# Fitting a minibinder to a bacterial response regulator

The binder covers a patch of helix and loop on a bacterial response regulator. The helical part mixes nonpolar side chains with a positively charged arginine and lysine, and the loop beside it runs through proline, leucine, serine, threonine and valine.

Target: MADQLQICIVEDSPPIRRLMEVLLTKAGFAVVSFERVDEAIRWLQEHRPLAVLCDLILPDGNGIDVLRAVRAQPGGEQIPVVAVTGLAQEKDQEYYLHHGFDAYLIKPLSTVTFAAQVREILERKEALPPTGS

Starting design, an 81-residue minibinder: QPLSLSDVFNLRALGYSDEETIRIKFRLYEEIRRLFIDAGYSPEETDRDLEELFRHTAGGDEELFERYMREVREEMERERQ

At the start, binder helix 2 lies against target R18, L19, V22 and K26, and helix 3 against P15, I16, R18 and L19. The binder's N-terminal segment follows the target loop from P108 to V112.

All structures and outcomes here are computed, with a predicted interface score judging each design in place of an experiment. Each mutant is compared with the template, the best design so far, and its substitutions carry forward only if it becomes the new template. Substitutions always refer to the binder.

## Helices 2 and 3 against the target's helical face

What does S4->T/A39->Y/Y41->E do to the starting design?

Result: It scores about level, so the template stays. On helix 2, Y39 covers target V22 and T25, where alanine only grazed V22. Loop residue E41 adds a salt bridge to target R18, and T4 shifts from target S110 to P108. However, binder D49 loses its own bridge to R18, and binder P2 and L53 lose packing, so gains and losses may cancel.

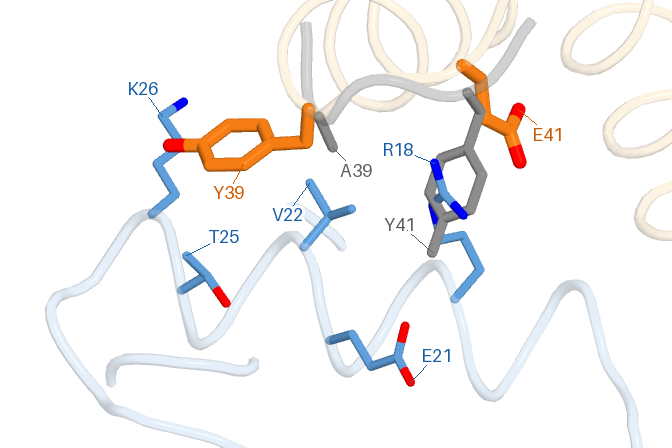
A39->Y and Y41->E with target R18, V22, T25 and K26; in the close-ups, old side chains are gray, new ones orange and target residues blue. Only one of the repeated predictions is pictured each time, with dashes for its possible hydrogen bonds; the discussion ignores those that don't recur across predictions.

How does E45->P/D49->F, in helix 3, compare?

Result: It scores below the template, with no reliable placement on the target. Binder E45 has no stable contact to lose, but proline can disturb a helix. Phenylalanine cannot replace the salt bridge from binder D49 to target R18. Either could be responsible.

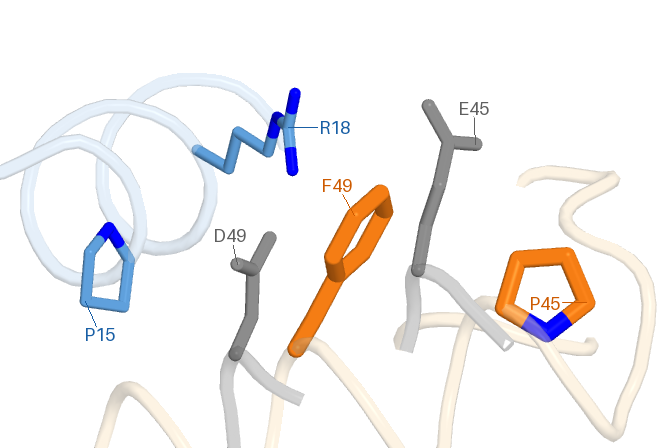
D49->F and E45->P with target P15 and R18.

What follows from L53->E/T57->A, further along helix 3?

Result: The mutant is inferior by the score, and its binding mode is uncertain. In the template, L53 rests on target L19 and T57 on target P108. A charge facing leucine is probably a poor match, while alanine offers less surface.

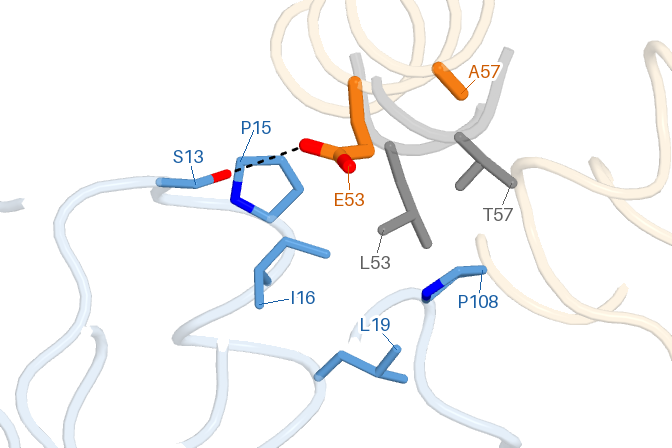
L53->E and T57->A with target P15, I16, L19 and P108.

Where does L3->V/D49->I/L53->G land?

Result: Below the template, without a dependable pose. Binder L3 only brushes target S110 and T111, so helix 3 is the likelier cause. Isoleucine removes the charge paired with target R18, and glycine removes the side chain covering target L19.

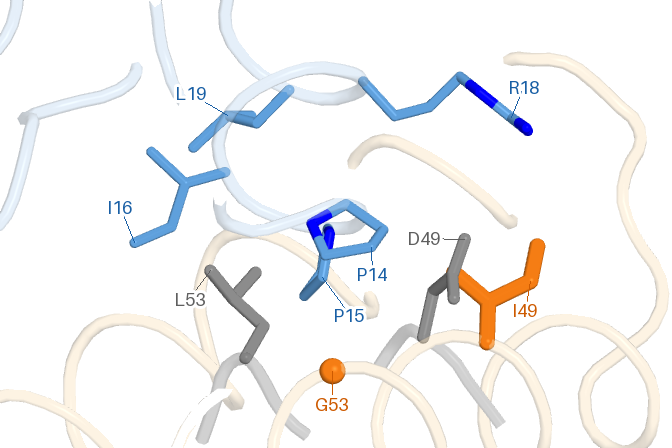
D49->I and L53->G with target P15, R18 and L19.

What is the effect of F36->Y/A39->V, both in helix 2?

Result: This mutant scores far above the template and replaces it. Y36 keeps target L19 and V22 but gives up R18. V39 extends alanine's faint touch into packing on target V22, T25 and K26. Binder D38 gains a salt bridge to K26 and binder Y41 reaches V22, though the S4–S110 and T57–P108 binder–target contacts go. A closer fit around V22 plausibly explains the gain, but neither substitution is tested alone.

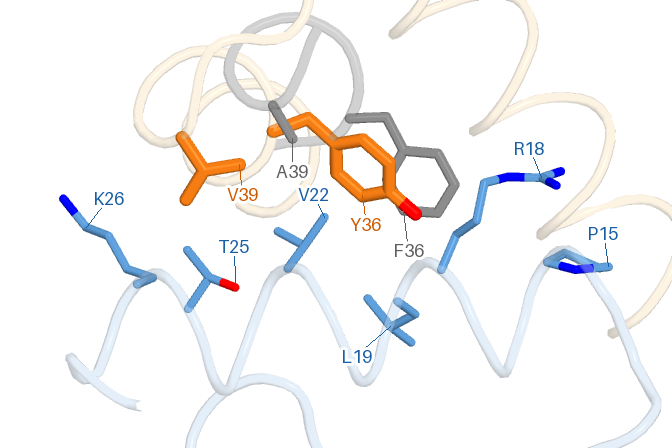
F36->Y and A39->V with target R18, L19, V22, T25 and K26.

How does this template respond to D49->M/E52->I?

Result: The score falls far below the template's, and the complex is no longer predicted with confidence. Both helix 3 acids form salt bridges with target R18 in the template, and E52 also rests on target P15. Nonpolar replacements remove both charge pairs, a likely reason for the drop.

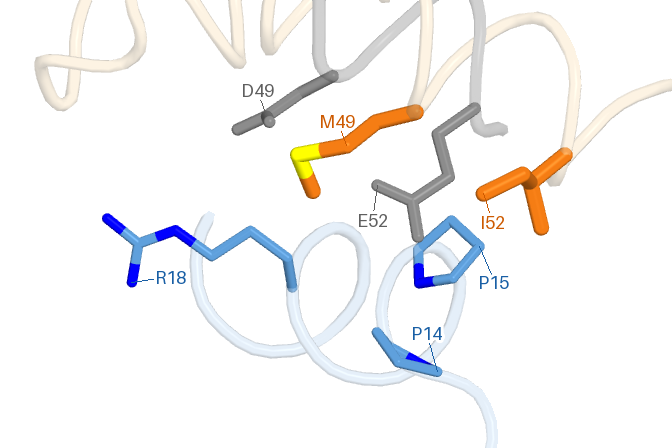
D49->M and E52->I with target P14, P15 and R18.

What happens with D38->G/V39->P/D49->S?

Result: It is far inferior by the score, with no trustworthy pose. The acids that pair with target K26 and R18, binder D38 and D49, both disappear. Proline replaces the valine covering target V22, T25 and K26, and together with glycine may destabilize helix 2.

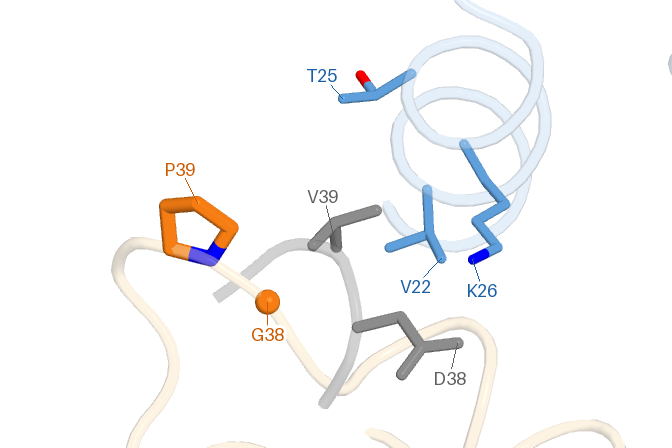
V39->P and D38->G, laid onto the template's pose, with target V22, T25 and K26.

How does helix 2 take L35->G/Y36->R?

Result: The mutant scores far lower, and its position on the target is unresolved. Glycine removes the side chain lying against target K26 and favors helices poorly. Arginine puts a positive charge where tyrosine covered nonpolar target L19 and V22, and may also be repelled by target R18.

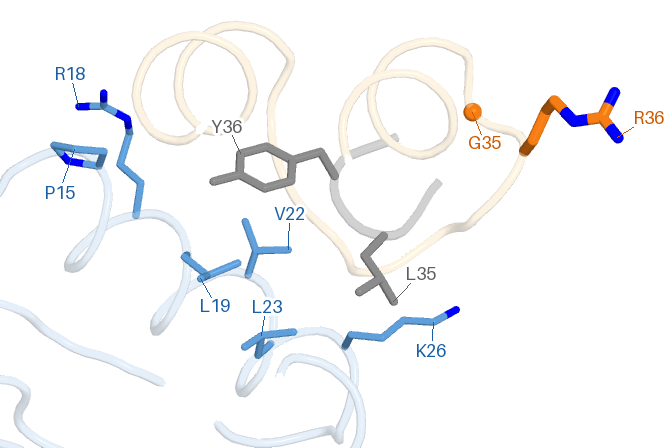
Y36->R and L35->G, laid onto the template's pose, with target R18, L19, V22 and K26.

## The N-terminal segment and the P15–L19 patch

What does S4->K/L53->F bring?

Result: A score far below the template's. Loop residue 4 loses its contact with target P108. F53 keeps leucine's contacts with target P15 and L19 and adds I16, so touching more residues does not ensure a better design. The ring may fit awkwardly, or the lysine may be the problem.

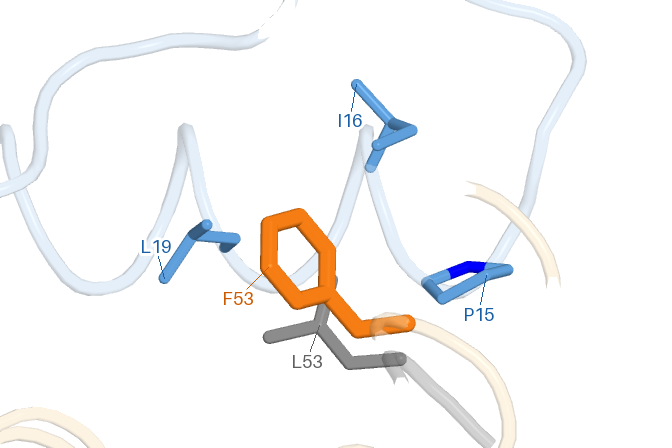
L53->F with target P15, I16 and L19.

Where does L3->M/L5->F/L53->N stand?

Result: It is far inferior by the score and has no well-defined docking. Binder L3 only skims target S110, and L5, in helix 1, lightly touches target L19, P108, L109 and T111. Phenylalanine might crowd that space, while polar asparagine at 53 probably suits target P15 and L19 less than leucine does.

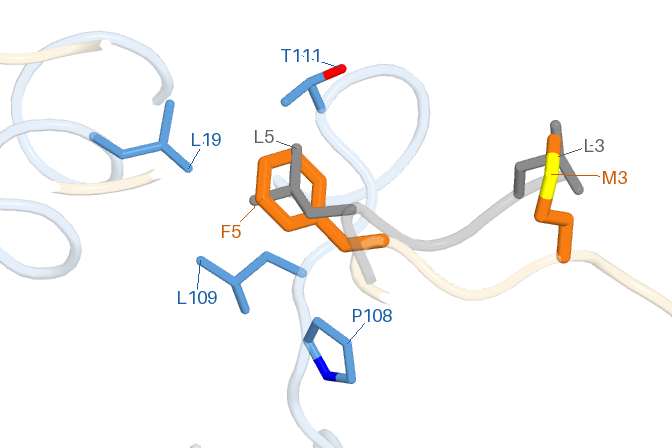
L5->F and L3->M, laid onto the template's pose, with target L19, P108, L109 and T111.

How does S4->N/Y36->E/E52->Q fare?

Result: It scores far below the template, with no convincing placement. Asparagine changes the residue facing target P108, and glutamine removes a charge paired with target R18. Glutamate at 36, like arginine earlier, sets a charge against target L19 and V22, suggesting that this position suits an uncharged ring.

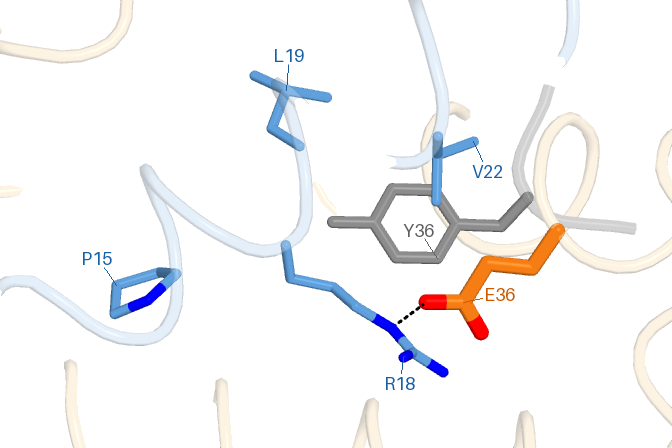
Y36->E with target P15, R18, L19 and V22.

## Helix 2 beside target V22 and K26

What comes of L35->A/R80->N?

Result: The mutant is superior by the score and becomes the template. A35 still touches target K26, so leucine's bulk appears unnecessary there. Position 80, in helix 4, has no lasting target contact in either form. These contacts do not explain the gain.

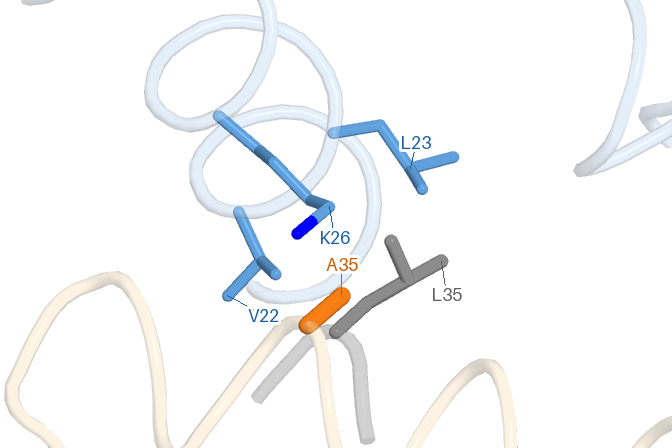
L35->A with target V22, L23 and K26.

What does A35->K/D49->P/L53->M do?

Result: It scores far lower, and no pose is predicted reliably. Lysine at 35 would face the like charge of target K26. Proline at 49 removes a salt bridge to target R18 and may distort helix 3, where methionine also replaces the leucine on target P15 and L19.

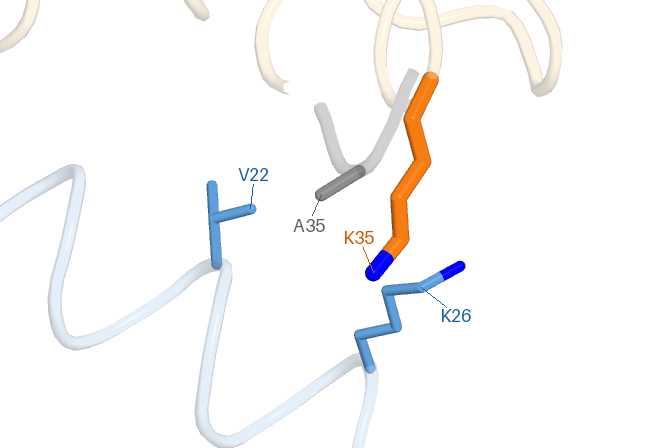
A35->K, laid onto the template's pose, with target V22 and K26.

What is the outcome of K25->R/L28->G/V39->Q, all in helix 2?

Result: The score ends far below the template's. Binder position 25 stays off the target, and G28 loses leucine's slight touch on target T111. Q39 keeps target V22 and T25 and hydrogen-bonds to the V22 backbone, but leaves K26. The binder shifts: Y36 gains target L19 and D49 gains P15, while S4 and S6 leave target P108 and L5 loses its backbone hydrogen bond to target L109. Loosening the hold on that loop may outweigh the new contacts.

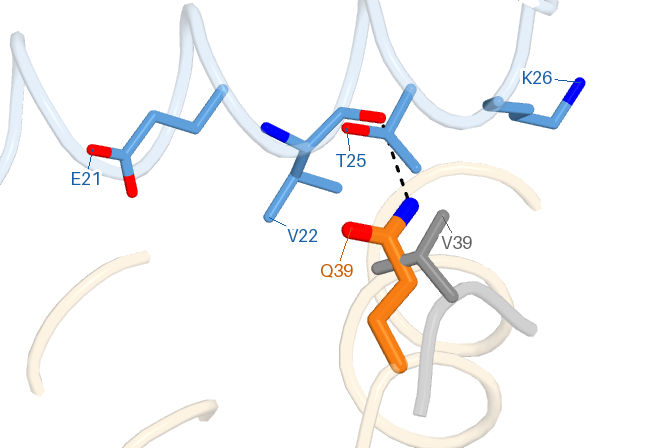
V39->Q with target V22, T25 and K26.

## The P108–T113 loop and the neighboring binder helices

How does L3->Q/L5->I/H56->V compare?

Result: It is inferior by the score. Q3 gains a backbone hydrogen bond to target S110, but I5, though still on target T111, loses the backbone bond to L109. In helix 3, V56 keeps target P15 and loses I16, and binder P2 comes away from target T113. As in the previous mutant, a lower score accompanies loss of the L109 bond.

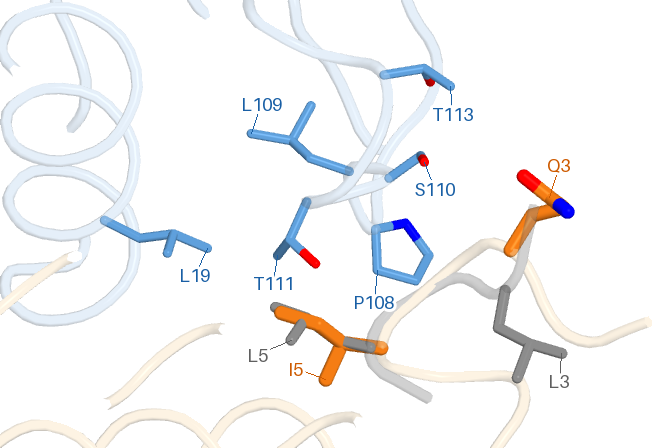
L5->I and L3->Q with target L109, S110, T111 and T113.

What about A35->D/L53->M?

Result: This pair scores below the template. D35 adds a salt bridge to target K26, and M53 touches target P15 and L19 just as leucine does, so the contacts leave the drop unexplained. Aspartate's weak helix preference or methionine's flexibility could contribute.

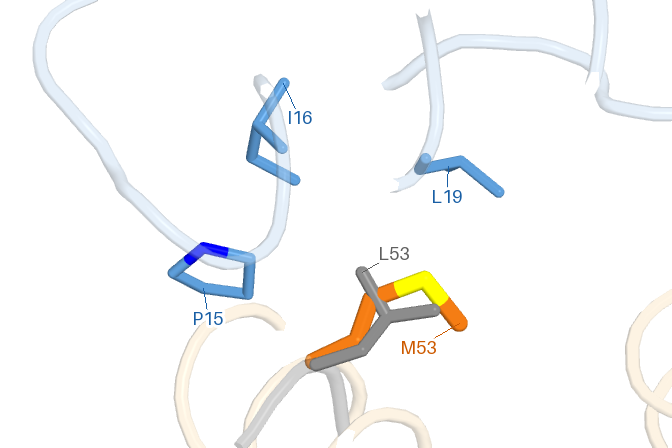
L53->M with target P15, I16 and L19.

What effect does S4->T/S6->A/D49->E have?

Result: It scores above the template and takes its place. T4 adds target L109 to its P108 contact, and A6, in helix 1, stays on P108. E49 keeps the salt bridge to target R18 with a longer, more helix-friendly side chain, and binder Y36 packs on target L19 again. S4->T also appeared in the mutant that scored level, so it cannot simply be given the credit.

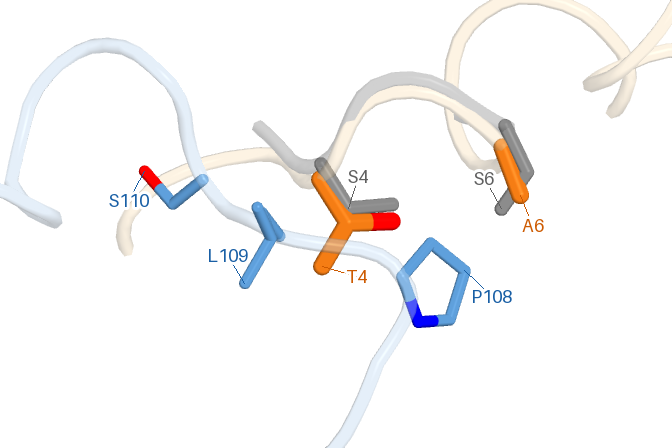
S4->T and S6->A with target P108, L109 and S110.

How does T21->A/K25->S/F26->Y, in helix 2, score?

Result: It is superior by the score and becomes the template. None of these binder positions holds a steady target contact before or after. An effect on the binder's own fold is possible, but the contacts offer no explanation.

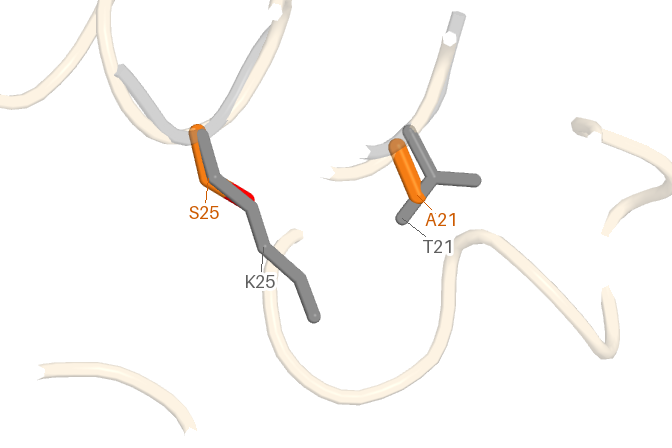
T21->A and K25->S, with no target residue close enough to be drawn.

## What this target wants from a binder

This last template is the best design overall. It scores far above the start, and its interface is predicted with confidence. It carries S4->T/S6->A/T21->A/K25->S/F26->Y/L35->A/F36->Y/A39->V/D49->E/R80->N.

Final design: QPLTLADVFNLRALGYSDEEAIRISYRLYEEIRRAYIDVGYSPEETDRELEELFRHTAGGDEELFERYMREVREEMERENQ

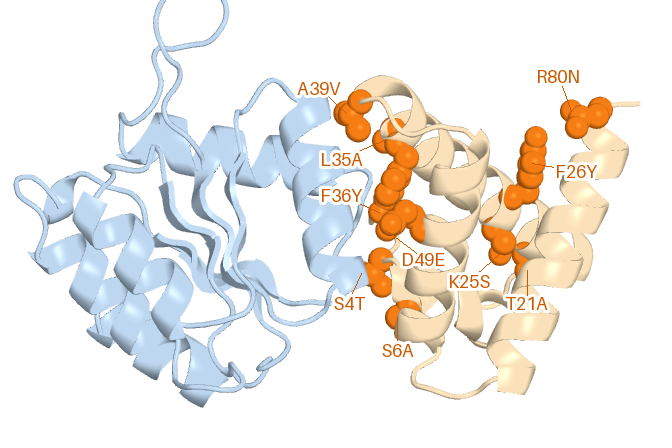
The whole final complex, with the target pale blue, the binder pale orange and side chains that differ from the start as orange spheres.

Every mutant combines substitutions, so preferences at single positions are inferences. The predictions favor nonpolar cover for the target's helical face: binder Y36 on L19 and V22, compact V39 on V22, T25 and K26, and L53 on P15 and L19. Binder Y41 adds packing on V22, while binder H56 covers P15 and I16 and hydrogen-bonds to target S13.

They also favor acids at the edges, with binder E49 paired to target R18 and binder D38 to target K26. Alanine suffices at binder position 35, beside K26.

Along the target loop, the predictions favor small side chains, binder T4 and A6, against P108. Backbone hydrogen bonds join binder L3 to target S110 and binder L5 to target L109, and binder L5 and I32 pack on target T111.

The predictions argue against a charge at binder position 36, replacing L53, losing the acid at 49 or the backbone bond at 5, and putting glycine or proline into helices 2 and 3. An extra contact or salt bridge is not by itself a reason to expect tighter binding.